# Mutating a nanobody against a DUF1488 protein

The target is the DUF1488 domain-containing protein of Planctomyces sp. SH-PL14, or possibly one domain of it.

Target sequence: MAKHVEFTGKREYLFERNAVRFGAIVDGVPTWCIISEEAITAGGLPCSNALDLLRVFDQRFREVEAASRRRIDKADPNSEIVITRADLENG

Starting nanobody, numbered sequentially along the chain: DVQLVESGGGLVQAGGSLGLSCAASGTISKILVAGWYRQAPGKQREMVATSTESGYKYYADSAKGRFTISRDNAKNTVYLQMNSLKPEDTAVYYCNYFAEEGYGGFGEYWGQGTQVTVSS

Predicted starting complex, target first:
């Protein structure tokens, strides 16, 4: 049974992980989702700083959203959701 | 800077009712989800009820039909009306806000918890 997922529309750069963190609401429960620079830029998209990374994230958000929904459907509701390069490619 | 404060907990006999409220002590821009969680000794914290900004309400199976969540967005306050209480409802109840922050970020806020004890 598919979970009900709403994405918050907000995202932020995580310096320590060189990644973008974004929020989802999964069956009414807030959940953090993370995607690394390596995953989001795997298609050769240029990225030289945090603002570029957020721009790339926004450009690819439809792909990220689809991958996130698939990962969330399989995940433990209490765990952080990490989106991989493979997750993007399976969409 | 932002603190959530629960109130309304206490001791009640089985079959009784309690109303919980949760207020923020600071400014919160936009609350995307407000909710109540509980934790009994030796157990994991579990969702009891949440209310999204879009208007959806979610209840744990153990709460459906007995508990009602509501929000007062003007006061940034969330309430939980608990009816037909059972000893199994005994727990510390925490309110939780998931909110937008300025500069494109967001935050998750928890209260300190309020004890609800339901005696047989």
């Amino acid at each position: 049974m598919a979970k009900h997922v709403e994405f918050t529309g907000k995202r932020e750069y995580l310096f320590e992980r060189n990644a973008v963190r974004f929020g989802a609401i999964v069956d009414g429960v807030p959940t953090w989702c993370i995607i690394s620079e390596e995953a989001i830029t795997a298609g050769g998209l240029p990225c030289s700083n945090a603002l570029d990374l957020l721009r790339v994230f926004d450009q690819r958000f439809r792909e990220v959203e689809a991958a996130s929904r698939r990962r969330i459907d399989k995940a433990d509701p209490n765990s952080e959701i990490v989106i991989t390069r493979a997750d993007l490619e399976n969409g | 800077d932002v603190q959530l404060v629960e109130s309304g907990g206490g001791l009640v006999q089985a079959g009784g009712s309690l109303g919980l409220s949760c207020a923020a002590s600071g400014t919160i821009s936009k609350i995307l989800v407000a909710g109540w969680y509980r934790q009994a000794p030796g157990k994991q914290r579990e969702m009891v009820a949440t209310s999204t900004e879009s208007g959806y309400k979610y209840y744990a199976d153990s709460a459906k039909g007995r508990f009602t969540i509501s929000r007062d967005n003007a006061k940034n306050t969330v309430y939980l009306q608990m009816n037909s209480l059972k000893p199994e409802d005994t727990a510390v109840y925490y309110c939780n806000y998931f909110a937008e922050e300025g500069y494109g970020g967001f935050g998750e806020y928890w209260g300190q918890g309020t004890q609800v004890t339901v005696s047989s």

All structures and binding effects here come from computation rather than measurement.

## Candidate 1: Y56S and E108D

Y56S with E108D likely makes the nanobody a tighter binder than the starting design. The start has no reliable placement on the target, so there are no old contacts to compare. Ser56 in CDR2 now makes no consistent contact, and Asp108 in CDR3 only grazes target Trp32. Both side chains are smaller, but these contacts do not explain the gain. This candidate becomes the reference, the best design so far, on which further mutations are made.

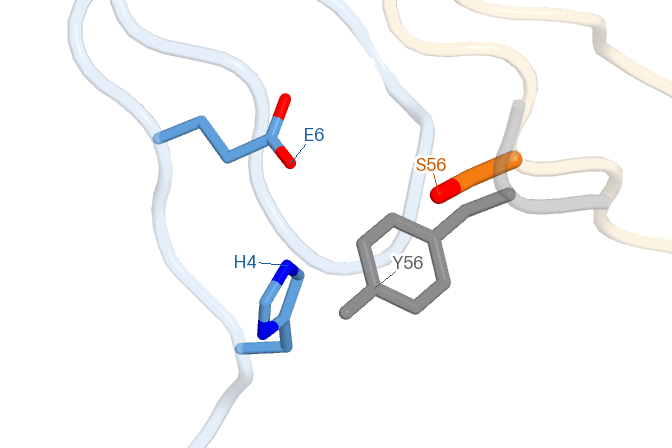
Y56S near target His4 and Glu6, with the old side chain in gray, the new one in orange and target residues in blue. Only one of the repeated predictions is pictured each time, with dashes for its possible hydrogen bonds; the discussion ignores those that don't recur across predictions.

## Candidate 2: V33W and Y58E

If the reference is mutated by V33W and Y58E, it is predicted to bind much less strongly. In the reference, Val33 in CDR1 rests against target Ile25 and Pro30, and Tyr58 in CDR2 against target Asp27 and Gly28. The candidate cannot be placed with confidence. Tryptophan may be too bulky for the valine's space, and glutamate may be repelled by target Asp27. The reference stands.

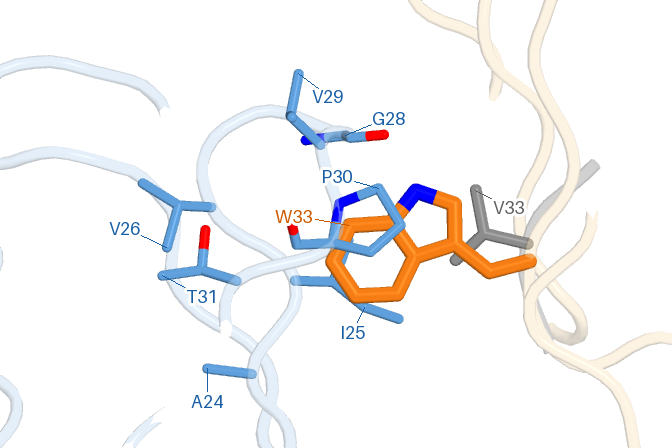
V33W, laid onto the earlier design's pose, with target Ile25, Gly28, Val29 and Pro30.

## Candidate 3: T52N, S54R and G105D

Predicted affinity following T52N, S54R and G105D turns out far lower. The original residues make only light contact: Thr52 and Ser54 in CDR2 with target Ile25 and Glu6, respectively, and Gly105 in CDR3 with target Glu12. No dependable binding mode survives. Arginine might crowd CDR2, or aspartate might repel target Glu12, but the effects cannot be separated. None of the mutations is kept.

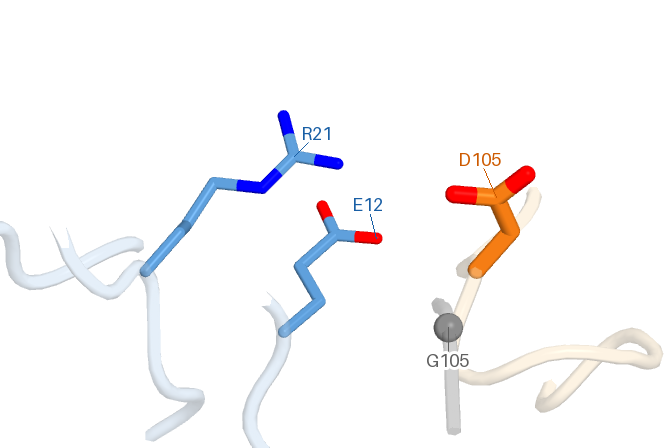
G105D beside target Glu12 and Arg21.

## Candidate 4: G102L and F106L

G102L with F106L, both in CDR3, likely makes the binder tighter than the reference. Position 102 has no lasting target contact before or after. Phe106 lies against target Lys10, Arg11, Glu12, Phe22 and Trp32. Leu106 keeps all but Phe22 and adds a backbone hydrogen bond to Glu12, perhaps because a smaller hydrophobic side chain lets the main chain approach. Binder Leu32 also gains contact with target Lys10, and binder Phe98 with target Gly23. Both mutations enter the new reference, with neither's share known.

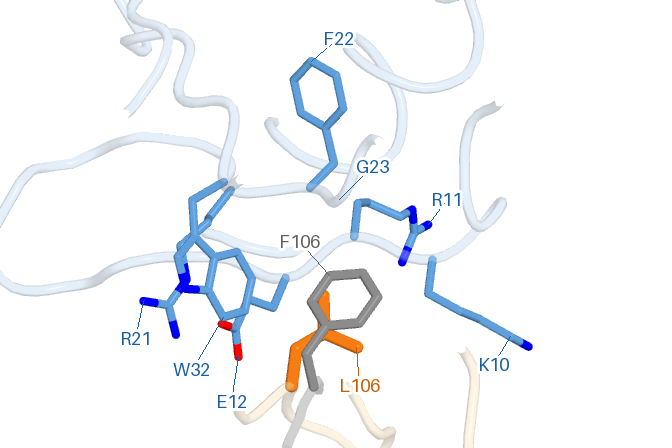
F106L among target Lys10, Arg11, Glu12, Phe22 and Trp32.

## Candidate 5: Y58L and G105K

With Y58L and G105K, the binder is expected to hold the target much less strongly. In the current reference, Tyr58 hydrogen-bonds to target His4 and Glu6 and lies against His4, Asp27 and Gly28. Leucine has neither ring nor hydroxyl and only brushes target Asp27 and Val29. Lys105, like the glycine, just reaches target Glu12. Binder Leu32 also loses target Lys10, and framework Met47 loses target Val29. The missing tyrosine is the likelier cause, and the candidate is dropped.

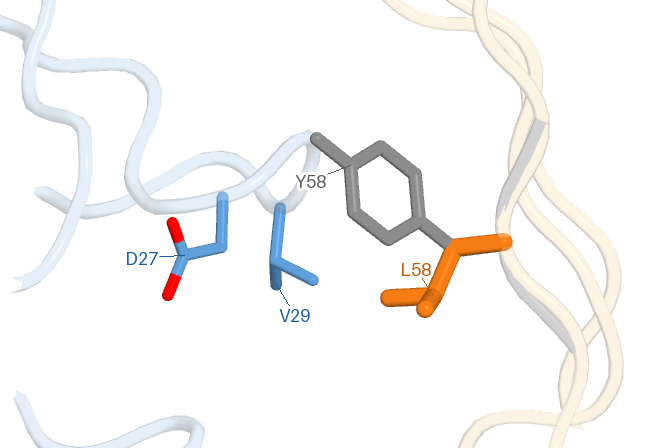
Y58L near target Asp27 and Val29, with the old binder laid onto the new pose.

## Candidate 6: Y58N

Computed affinity after Y58N alone turns out lower. Asparagine can form hydrogen bonds, but it is shorter than tyrosine: the bonds to target His4 and Glu6 vanish, leaving faint contact with Asp27 and Gly28. Binder Leu32 again loses target Lys10, and binder Thr52 loses target Ile25. Polarity without reach seems insufficient, so Tyr58 stays.

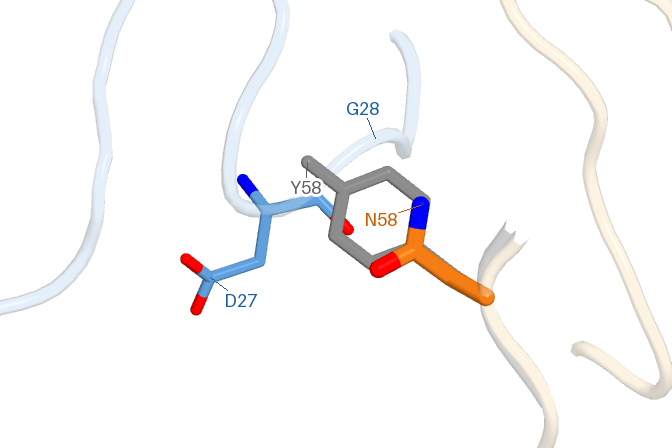
Y58N near target Asp27 and Gly28, with the old binder laid onto the new pose.

## Candidate 7: Y58M

Y58M likely makes the binder far looser than the reference. Methionine is long and flexible, but it retains only the contact with target Asp27 and makes none of tyrosine's hydrogen bonds. Binder Thr50 loses target Gly28, and binder Leu32 loses target Lys10. Together, these substitutions suggest that the site needs both a broad ring and a hydroxyl at its tip. The reference is unchanged.

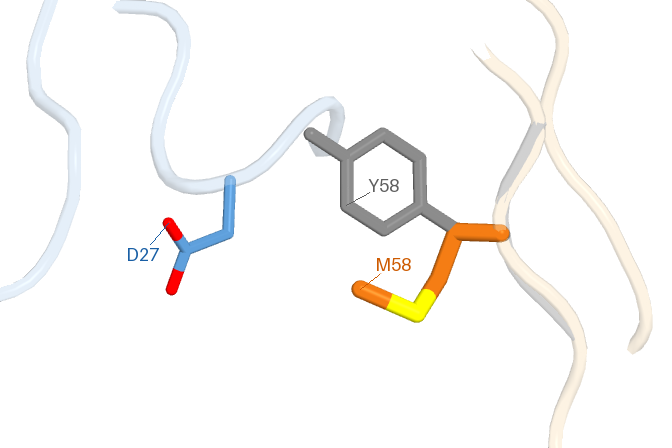
Y58M near target Asp27, with the old binder laid onto the new pose.

## Candidate 8: L32G, E100P and L106Y

If the reference takes L32G, E100P and L106Y, it is predicted to bind much more weakly. All three original residues touch target Lys10. Leu32 in CDR1 also meets target Thr8, Glu100 in CDR3 forms a salt bridge with the lysine, and Leu106 makes the backbone bond to target Glu12. The mutations remove a side chain, remove a charge and restore aromatic bulk, and the placement becomes uncertain. Any could be responsible, and all are discarded.

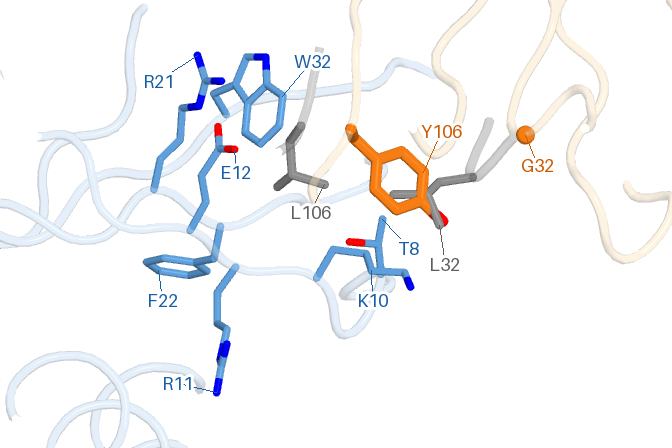
L106Y and L32G with target Thr8, Lys10, Glu12 and Trp32.

## Candidate 9: E100D and D108F

Modelled affinity following E100D and D108F turns out lower. The shorter Asp100 preserves the salt bridge to target Lys10 but loses glutamate's packing against it. Phe108 keeps the aspartate's contact with target Trp32 and adds Pro30. Meanwhile, binder Leu106 loses both its packing and its backbone bond with target Glu12. A shift in CDR3 may cost more than the new hydrophobic contact provides. The reference stands.

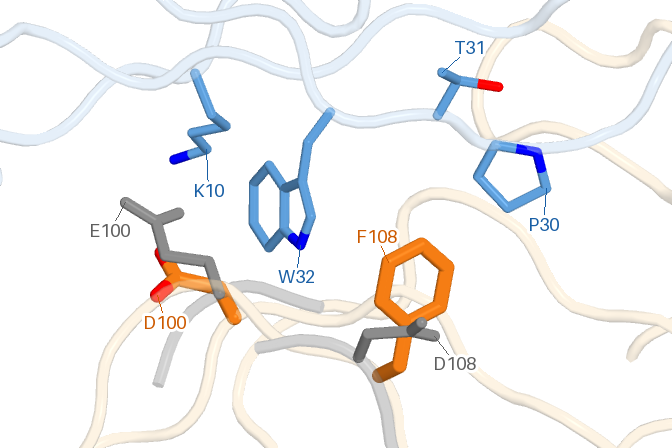
D108F and E100D with target Lys10, Pro30 and Trp32.

## Candidate 10: G105R

G105R likely makes the binder far tighter than the reference. Arg105, like the glycine before it, only skims target Glu12, so the contacts do not explain this large gain. Longer-range attraction to the glutamate is plausible, as is a less flexible CDR3. Lysine here earlier came with the loss of Tyr58, which could have masked a similar benefit. G105R is carried into the new reference.

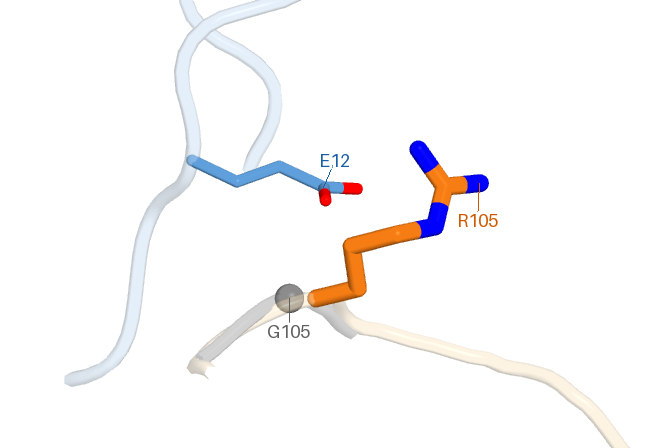
G105R beside target Glu12.

## Candidate 11: L32I and S54L

Mutated by L32I and S54L, the binder is expected to bind much less strongly. Isoleucine branches closer to the backbone than leucine, and Ile32 keeps target Thr8 but loses Lys10. Leu54 gives up serine's light touch on target Glu6 and has no hydroxyl to offer that carboxylate. Either loss may matter, and neither mutation is retained.

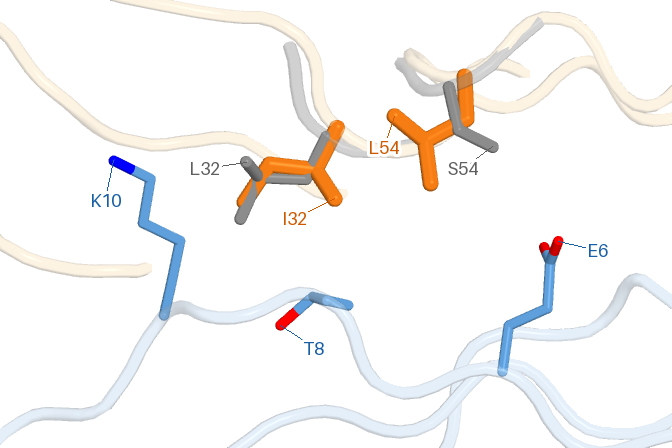
L32I and S54L near target Glu6, Thr8 and Lys10.

## Candidate 12: K30E and Y103S

Predicted affinity after K30E and Y103S turns out about the same. Binder Lys30 in CDR1 sits near target Lys10, pairing like charges, and Glu30 converts this into a salt bridge. Position 103 in CDR3 has no regular target contact either way. Water may weaken the new charge pair, or Y103S may offset it. The reference does not change.

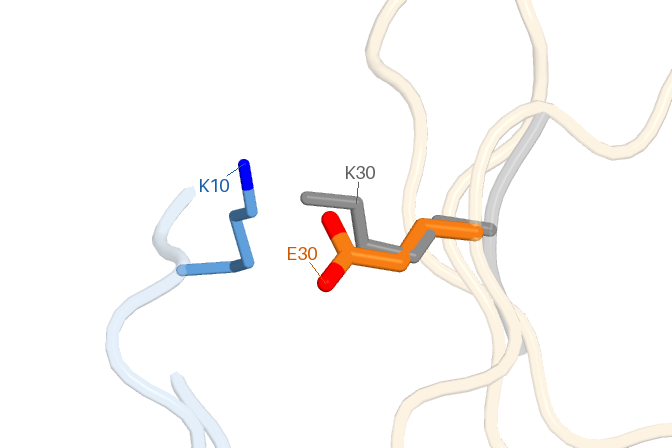
K30E beside target Lys10.

## Candidate 13: V33A

V33A likely leaves the binder neither tighter nor looser than the reference. Alanine keeps valine's contact with target Ile25 but loses Pro30. In CDR2, Thr52 now lies against target Glu6, and both it and Ser54 hydrogen-bond to that glutamate. Lost hydrophobic packing and new polar bonds may roughly cancel. The reference keeps Val33.

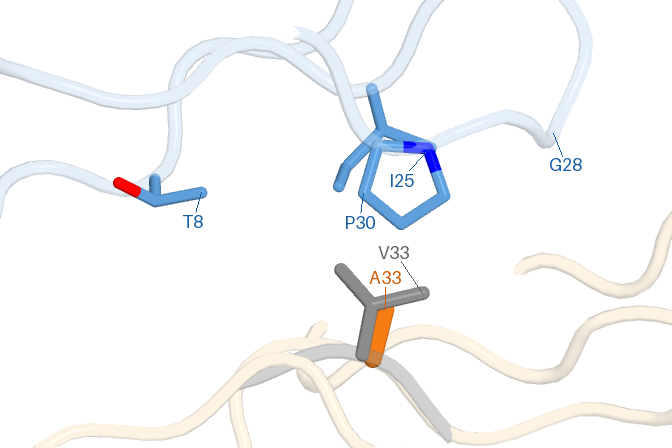
V33A with target Thr8, Ile25, Gly28 and Pro30.

## Candidate 14: K30E, V33A and A99V

If K30E, V33A and A99V are made together, the binder is predicted to bind more strongly. Binder Glu30 again turns repulsion into a salt bridge with target Lys10. Ala33 only brushes target Ile25 and Pro30, while binder Thr52 and Ser54 again bond to target Glu6. Position 99 in CDR3 makes no persistent target contact as either residue. Since K30E and V33A brought no clear gain earlier, the benefit may come from their combination or from Val99 shaping the loop. All three enter the new reference.

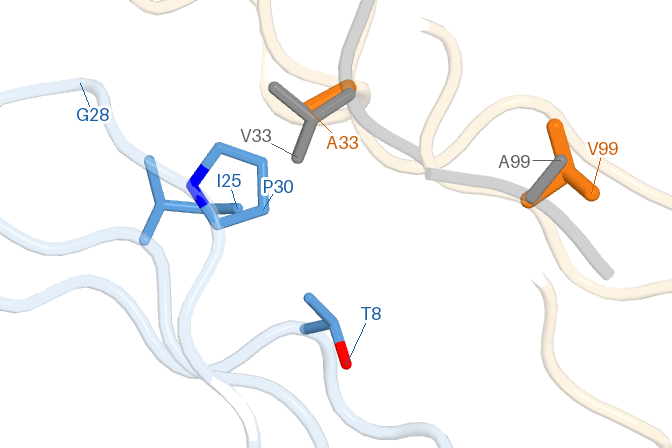
V33A and A99V with target Thr8, Ile25, Gly28 and Pro30.

## Candidate 15: Y58T and F98D

Computed affinity following Y58T and F98D turns out far lower. In the reference, Tyr58 spans target His4, Asp27 and Gly28 and bonds to Glu6, while Phe98 in CDR3 covers target Thr8, Gly23, Pro30 and Trp32. The candidate has no trustworthy placement. Threonine probably lacks tyrosine's reach, and aspartate would put a charge against a largely nonpolar patch. Both aromatic residues stay.

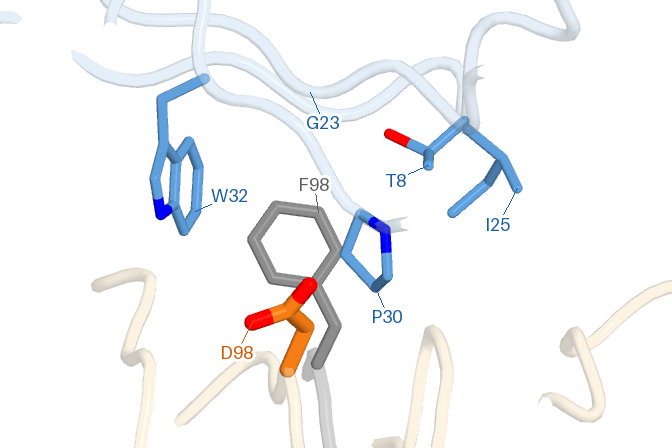
F98D among target Thr8, Gly23, Ile25, Pro30 and Trp32.

## Candidate 16: S54A and L106F

S54A with L106F likely makes the binder far looser than the reference. Without a hydroxyl, Ala54 loses the hydrogen bond to target Glu6. Phe106 touches the same target residues as leucine but lacks the backbone bond to Glu12, mirroring candidate 4. Binder Phe98 trades target Thr8 for Ile25, and binder Met47 gains target Gly28. The lost hydrogen bonds plausibly outweigh this new packing, and the pair is dropped.

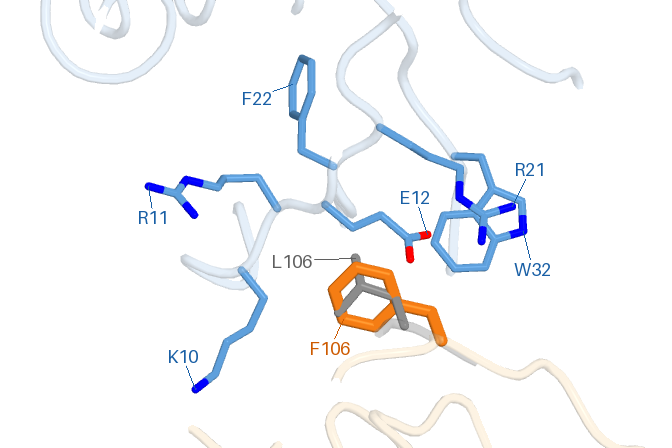
L106F among target Lys10, Arg11, Glu12 and Trp32.

## Candidate 17: S56L and F98Y

With S56L and F98Y, the binder is expected to bind less strongly. In this reference Ser56 hydrogen-bonds to target Glu6, whereas leucine only grazes His4 and Glu6. Tyr98 keeps phenylalanine's contacts, adds target Ile25 and hydrogen-bonds to the backbone of target Gly23. Binder Tyr58 also gains target Ile25. Losing the serine's bond may outweigh these additions, though burying the new hydroxyl could also carry a cost. The reference stands.

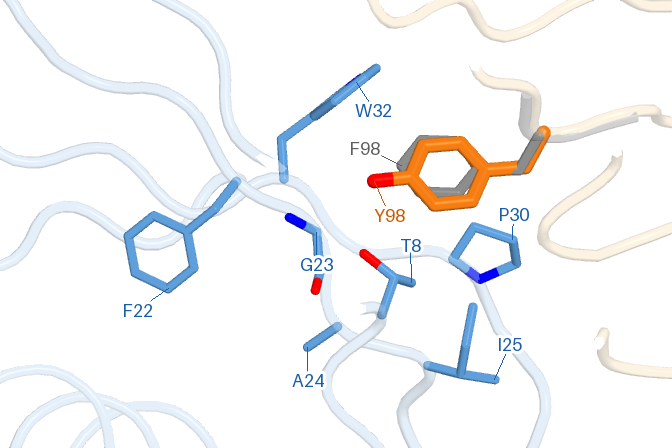
F98Y among target Thr8, Gly23, Ile25, Pro30 and Trp32.

## The final design

Candidate 14 is the best design overall, carrying K30E, V33A, Y56S, A99V, G102L, G105R, F106L and E108D. It is predicted to bind far more strongly than the start, with a confidently modelled interface.

Final sequence: DVQLVESGGGLVQAGGSLGLSCAASGTISEILAAGWYRQAPGKQREMVATSTESGSKYYADSAKGRFTISRDNAKNTVYLQMNSLKPEDTAVYYCNYFVEELYGRLGDYWGQGTQVTVSS

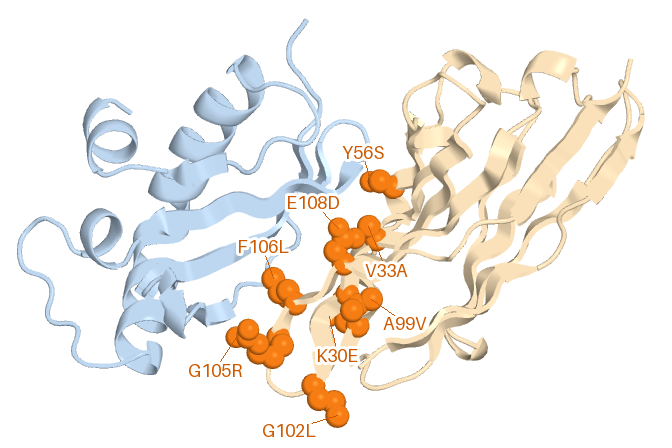
The final complex, with the target in pale blue, the binder in pale orange and side chains that differ from the start as orange spheres.

## What this target wants from a binder

The predictions favor hydroxyl groups around target Glu6, supplied by Thr52, Ser54, Ser56 and Tyr58 in CDR2. Tyr58 has the clearest support, since its ring also covers target His4, Asp27 and Gly28 and every candidate replacing it fares worse. Nearby, binder Thr50 bonds to the backbone of target Gly28, and binder Met47 meets target Val29.

Around target Lys10, they favor acidic and aliphatic partners: binder Glu30 and Glu100 for salt bridges, with Leu32 and Leu106 for packing. Leucine at 106 also allows the backbone bond to target Glu12, and arginine at 105 gives a large predicted gain by an uncertain route. The patch formed by target Thr8, Gly23, Pro30 and Trp32 appears to suit the aromatic ring of binder Phe98.

The predictions argue against replacing Tyr58 and, less firmly because these mutations came in combinations, against bulk at binder position 33, aromatic rings at 106, charge at 98 and nonpolar residues at 54 or 56. Added packing does not appear to make up for lost hydrogen bonds to target Glu6 or Glu12.